Designing a minibinder against hemerythrin

A methionine on a loop, bordered by helices rich in charged side chains, marks this site on hemerythrin from Oxalicibacterium faecigallinarum. A helical minibinder of 64 residues lies against it. All structures and binding outcomes here are computed estimates, and none has been measured.

Target: MSENIYEALRASHELQRTLCRKMLRASPKGDNRKALAKELAEELAAHAAAEERFLYAPILMNDMGLDPSRHALSEHHKIDEAVEKLSSLDPSGEAWLNHAKELSKLVHHHLKEEEKKFFQISGKILSDTQKTRLATQYRKDYQRMHHVLASK

Starting binder: MSLPEKLLLEKEKLKKDFPEDAEWLEEQFNKFMELVEKNPDDPEKIKKAYDAISDIFDRMAKRL

The two are predicted to dock like this:
């Protein structure tokens, strides 16, 4: 049975939740906070890049999908800003942990809203064939973006 | 420059080094033109769709 776009996206959503939890639990000493924040940032960016092209773009041209897609994009921008701010903070400090918690809240809010609302809206717009085709396109682009981002 | 002209120019720039992304952009161009044709009297909807597609493209280009 072929994977659909929602199954592919949920796999990344679960990884993002796991990385948030690991990041918040990491010791302030050593390199683990920095490494986990980098891994989370790369997952967020690769997921967002492929999702924007292979979920948001397809549905935003439909009357039901336009405003929800614009809202989801605005949340991607807020997450990007939070990631950038976190990268500017000393990983050993309390300010870093406070901001990492805020980033985790933004991520969890965004993922929950997508899973509860956005996926239902897109399900009314996309055909079954589109759902499986978009999963393939998403995964290919997601993997490519991880390679691009890892070289930075 | 109009949105159709911008999208066509961006597609041609991508074609040399990023042909798969150029194909994606051509698909978005075609769908956007369908939206414009179906909504000739709704400039707000057209602008919202343009802004969203342009944002996705700009974010893609920044990451590449």
């Amino acid at each position: 049975m072929s994977e659909n776009i929602y199954e592919a996206l949920r796999a990344s959503h679960e990884l993002q939740r796991t990385l948030c939890r690991k990041m918040l639990r990491a010791s302030p000493k050593g390199d683990n906070r920095k490494a986990l924040a980098k891994e989370l940032a790369e997952e967020l960016a690769a997921h967002a890049a492929a999702e924007e092209r292979f979920l948001y773009a397809p549905i935003l041209m439909n009357d039901m999908g336009l405003d929800p897609s614009r809202h989801a994009l605005s949340e991607h921008h807020k997450i990007d800003e939070a990631v950038e701010k976190l990268s500017s903070l000393d990983p050993s400090g309390e300010a870093w942990l406070n901001h990492a918690k805020e980033l985790s809240k933004l991520v969890h809010h965004h993922l929950k809203e997508e899973e509860k609302k956005f996926f239902q809206i897109s399900g009314k717009i996309l055909s079954d064939t589109q759902k499986t085709r978009l999963a393939t396109q998403y995964r290919k682009d997601y993997q490519r973006m991880h390679h691009v981002l890892a070289s930075k | 420059m109009s949105l159709p002209e911008k999208l066509l120019l961006e597609k041609e720039k991508l074609k040399k080094d990023f042909p798969e992304d150029a194909e994606w952009l051509e698909e978005q161009f075609n769908k956007f033109m369908e939206l414009v044709e179906k909504n000739p009297d709704d400039p707000e909807k057209i602008k919202k769709a343009y802004d969203a597609i342009s944002d996705i493209f700009d974010r893609m280009a920044k990451r590449l």

At the outset, the binder's F32, L35 and I53 surround that methionine, the target's M61. Each design edits the best design so far, initially the starting binder, and is compared with it. Edited positions always belong to the binder, and the residues they touch to the target.

1. A49V and M60I alter helix 3, where A49 grazes L60, M61 and L66, and M60 rests on R53. Predicted affinity is about the same, so neither edit is kept. V49 reaches L66 and I60 still meets R53, but the binder's A52 loses L60, perhaps offsetting any gain.

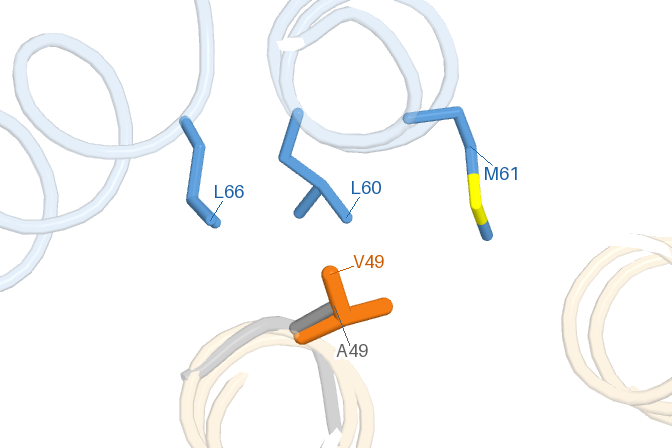
A49V beside the target's L60, M61 and L66, with the old side chain gray, the new one orange and target residues blue. Throughout, dashed lines are the polar contacts of just the one model drawn; only those that persist from model to model count as bonds in the text.

2. K48S and I56L also fall in helix 3. K48 lies along L66 and R70 and forms a salt bridge with D67, while I56 nestles among E52, R53, A57 and L73. The predicted effect on binding is neutral. S48 hydrogen-bonds to R70 and L56 keeps most of the packing. A new salt bridge from the binder's D51 to R70 may compensate for losing D67.

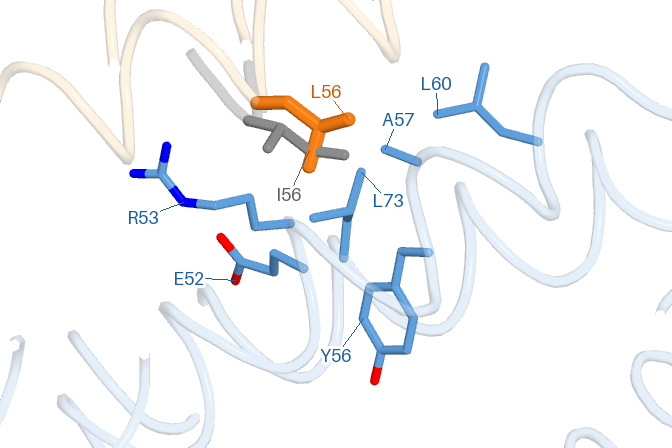
I56L among the target's E52, R53, A57 and L73.

3. A49F enlarges the lightly engaged alanine, and R59Y replaces a helix 3 arginine that pairs with E52 and D80 and hydrogen-bonds to H77. With these edits, binding is expected to go down. F49 gains contact with L60, M61 and L66, but Y59 retains only packing against H77. Leaving the acidic patch without this positive charge is a likely cost.

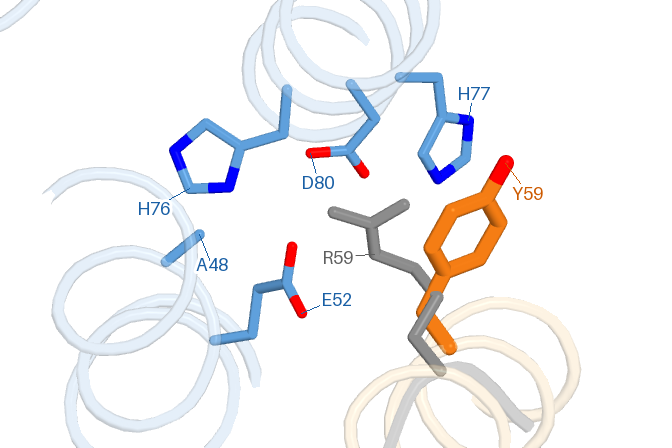
R59Y near the target's E52, H77 and D80.

4. A49Q and I56S put polar groups at the alanine near L60 and the isoleucine against A57 and L73. The pair is a predicted loss for binding. Q49 hydrogen-bonds to the backbone of L60, and S56 to E52, but the packing at position 56 disappears. Hydrogen bonds probably repay little of that lost nonpolar contact.

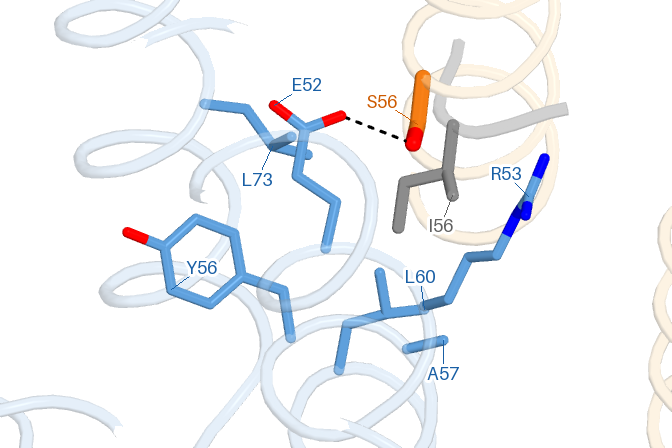
I56S among the target's E52, A57 and L73.

5. R59K and M60L change the arginine bridging E52 and D80 and the methionine on R53. Together they are neutral for predicted binding. K59 keeps the E52 salt bridge, though not the one to D80, and L60 of the binder still meets R53. Retaining the charge may explain why lysine fares better than the design with tyrosine.

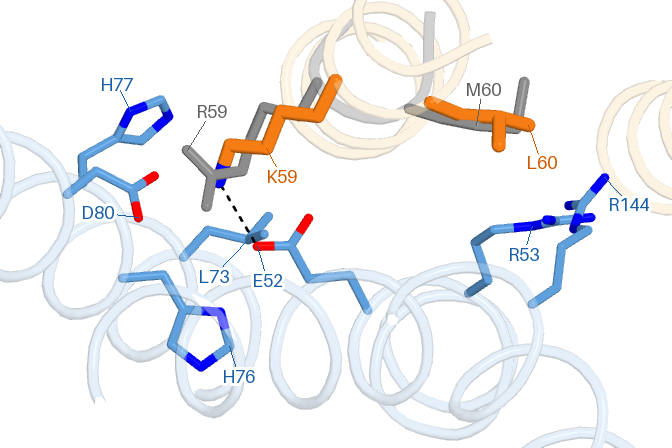
R59K and M60L near the target's E52, R53, H77 and D80.

6. E27A removes a helix 2 glutamate that only brushes R133, and K48R lengthens the partner of D67. Modelled affinity appears unchanged. A27 has no lasting contact, while R48 reproduces the lysine's interactions and sits near the like charge of R70. The interface seems to gain little either way.

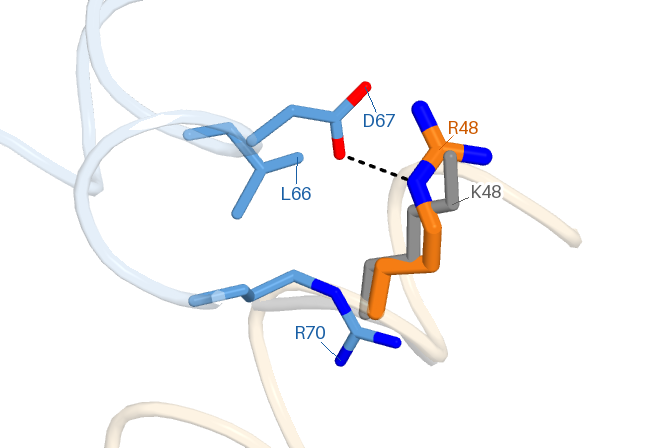
K48R beside the target's L66, D67 and R70.

7. F32N replaces the helix 2 phenylalanine on M61, and I56D the isoleucine against A57 and L73. The predicted effect on binding is strongly negative. No reliable bound arrangement emerges, so new contacts cannot be described. Both edits put polar groups in nonpolar surroundings, and D56 would lie near the acidic E52, but their shares cannot be separated.

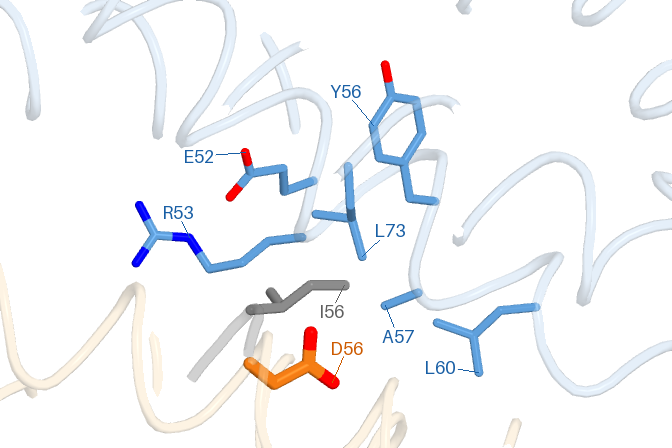
I56D, overlaid on the earlier design's pose, among the target's E52, R53, A57 and L73.

8. F18Y edits a loop residue that skims R144, and A52G trims a helix 3 alanine resting on L60. Binding is expected to stay flat. Y18 remains peripheral and G52 makes only faint contact with L60 and L73, suggesting that the alanine's methyl group contributes little.

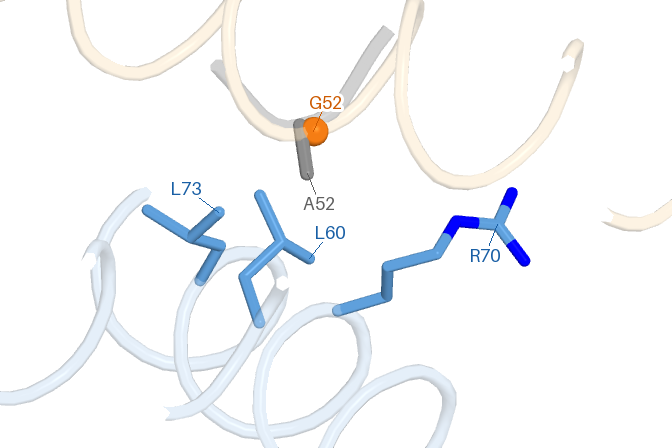
A52G near the target's L60, R70 and L73.

9. A52G again removes the methyl group on L60, now with D55N at the helix 3 aspartate that hydrogen-bonds to H77. The computed result is no real change in binding. N55 loses H77 and merely grazes L73, so that hydrogen bond looks dispensable.

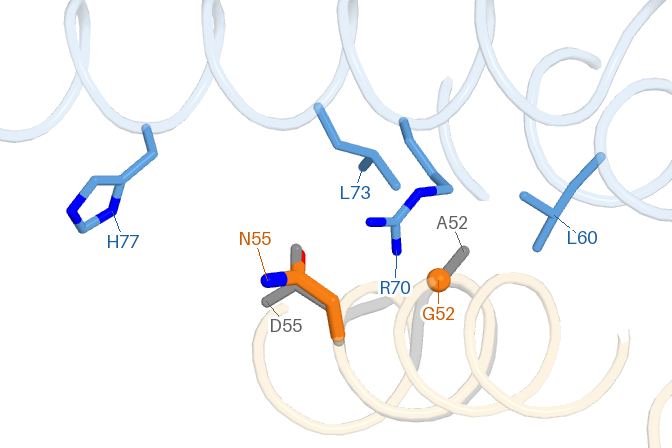
A52G and D55N near the target's L60, L73 and H77.

10. K45R and K48L change the helix 3 lysines that pair with D63 and D67, respectively. The combination is predicted to be neutral for binding. R45 keeps its salt bridge and adds a hydrogen bond to the M61 backbone. L48 gives up D67 but still lies against L66 and R70, again suggesting that charge is optional there.

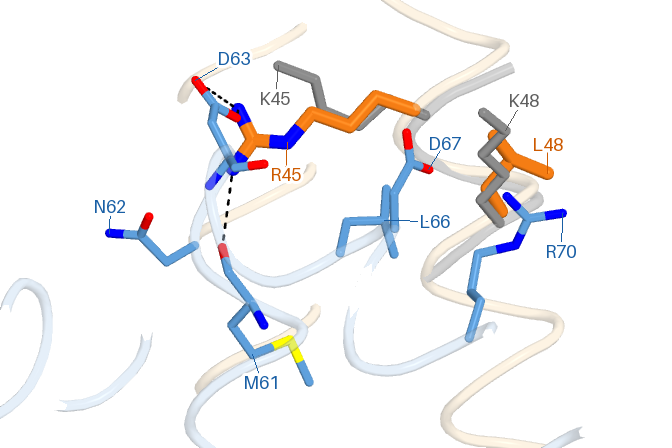
K45R and K48L beside the target's M61, D63, L66, D67 and R70.

11. D21Q and F29Y alter helix 2. D21 forms salt bridges with R53 and R144 but sits near the acidic D141, while F29 has no persistent target contact. Predicted affinity is higher, and this becomes the best design so far. Q21 touches those residues only lightly, Y29 stays off the target, and the binder's E20 switches from K140 to R53. Relief of repulsion is possible, but E20 now approaches D141 itself, so the contacts offer no clear explanation.

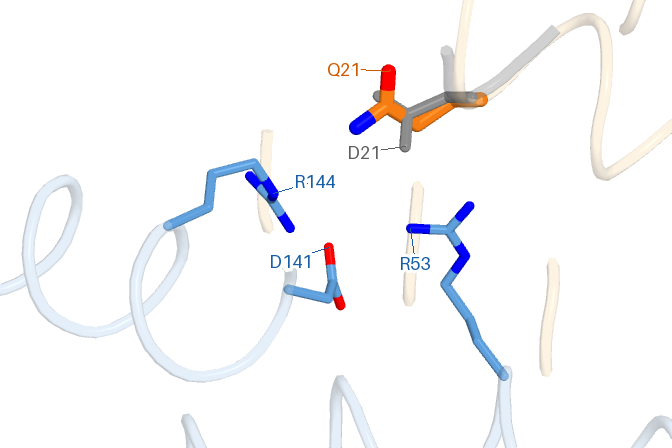
D21Q near the target's R53, D141 and R144.

12. L35H replaces the helix 2 leucine on M61, and M60I the methionine on R53. The effect on computed binding is sharply negative. H35 still touches M61 and hydrogen-bonds to its backbone, and I60 keeps R53. Since M60I was tolerated in design 1, suspicion falls on histidine, whose polar ring may be costly to bury beside methionine.

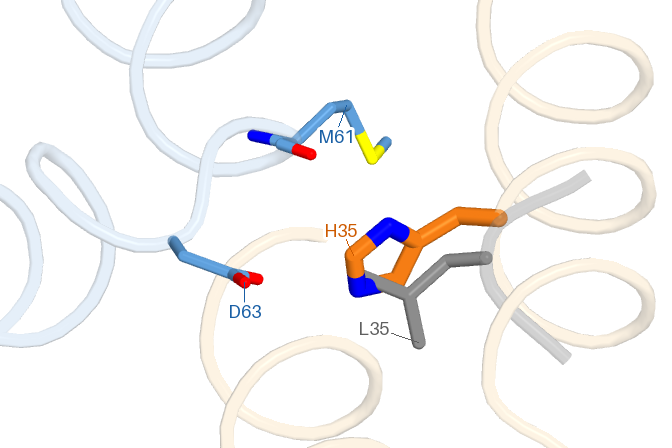
L35H beside the target's M61 and D63.

13. Y29F restores phenylalanine away from the interface, and K31R changes a helix 2 lysine that brushes P58 and M61. Binding is predicted to go up, making this the best design so far, with Q21 retained. R31 lies against P58 and M61 and hydrogen-bonds to the P58 backbone, while the binder's Q21 gains a hydrogen bond to R53. Arginine's reach plausibly extends the cover around M61, although the two edits are not tested apart.

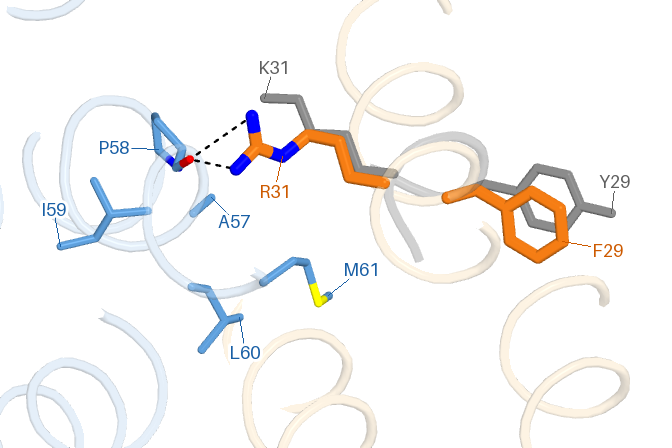
K31R beside the target's P58 and M61.

14. F32R and D55S replace the ring on M61 and the aspartate bonded to H77. They amount to a large predicted loss for binding, and the complex cannot be modelled with confidence. Design 9 tolerates losing the H77 bond, so the likelier cause is a charge placed in the nonpolar cluster around M61.

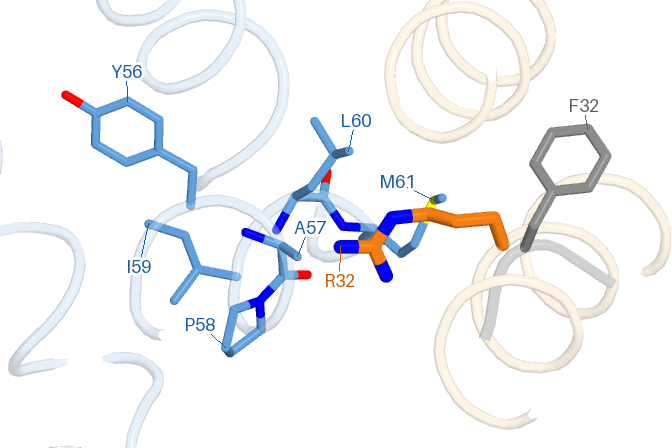
F32R, overlaid on the earlier design's pose, near the target's A57, P58 and M61.

15. L35F and M60L exchange the leucine on M61 and the methionine on R53 for other nonpolar residues. The pair is neutral for modelled binding and is not kept. F35 extends to N62 and L66, and the new leucine holds R53. Set against histidine, this suggests that position 35 accepts a ring if it is nonpolar.

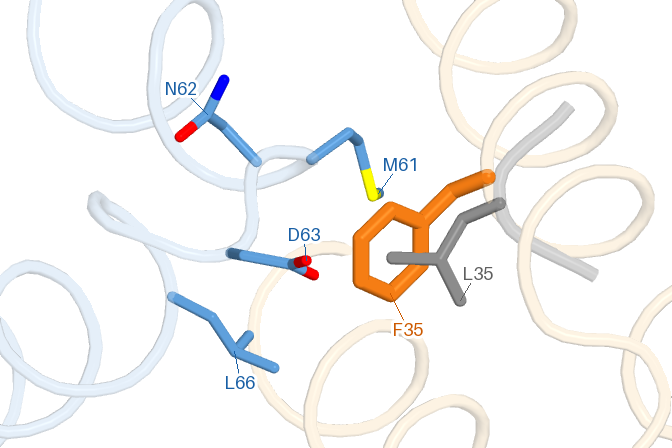
L35F beside the target's M61, N62 and L66.

16. R31P and F32L change the arginine bonded to the P58 backbone and the neighboring phenylalanine on M61. Affinity is predicted to be lower. Both new residues touch M61, but the contacts with P58 vanish. Proline may also distort helix 2, and leucine offers less surface, so either edit could contribute.

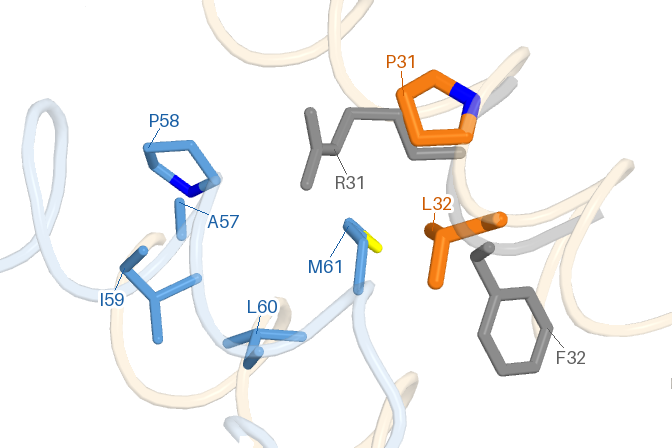
R31P and F32L beside the target's P58 and M61.

17. A52S edits the alanine on L60, and R63Y a helix 3 arginine that pairs with E52 and touches the target's A49 and M145. The expected effect on binding is negative. S52 hydrogen-bonds to R70, and Y63 lies against M145, V148 and L149 but forfeits the salt bridge. As in design 3, added packing may not repay a charge withdrawn from E52.

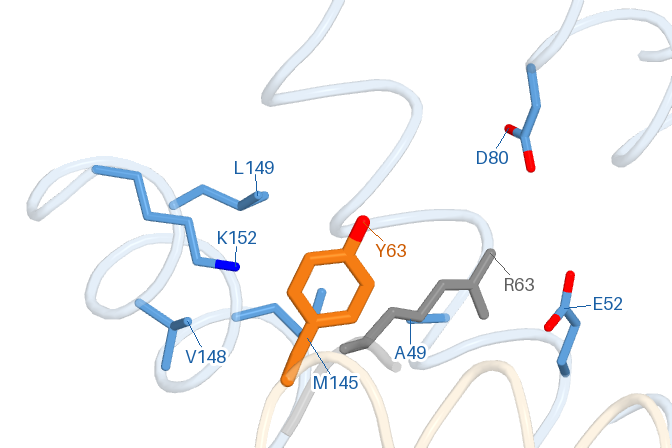
R63Y near the target's E52, D80, M145 and V148.

Design 13 is the best overall. It differs from the start only by D21Q and K31R, with stronger predicted binding and a confidently modelled interface.

Final binder: MSLPEKLLLEKEKLKKDFPEQAEWLEEQFNRFMELVEKNPDDPEKIKKAYDAISDIFDRMAKRL

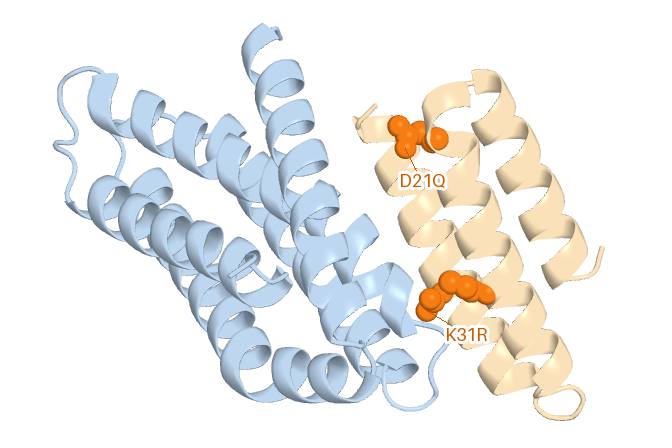
The final complex, with the target pale blue, the binder pale orange and the side chains that differ from the start as orange spheres.

The predictions favor a nonpolar cover for the target's M61: phenylalanine at binder position 32 and leucine or phenylalanine at 35, with arginine at 31 reaching the P58 backbone. Position 56 suits isoleucine or leucine against the target's A57 and L73. Positive side chains at 59 and 63 complement the target's acidic patch around E52. Near the target's R53, the best design has glutamine at 21, the unedited W24, and a nonpolar residue at 60. Binder positions 48, 52 and 55 appear more permissive.

Because the edits come in pairs, these preferences are inferences. The predictions argue against polar or charged side chains at 32, 35 and 56, proline at 31, and trading the charges at 59 or 63 for aromatic bulk.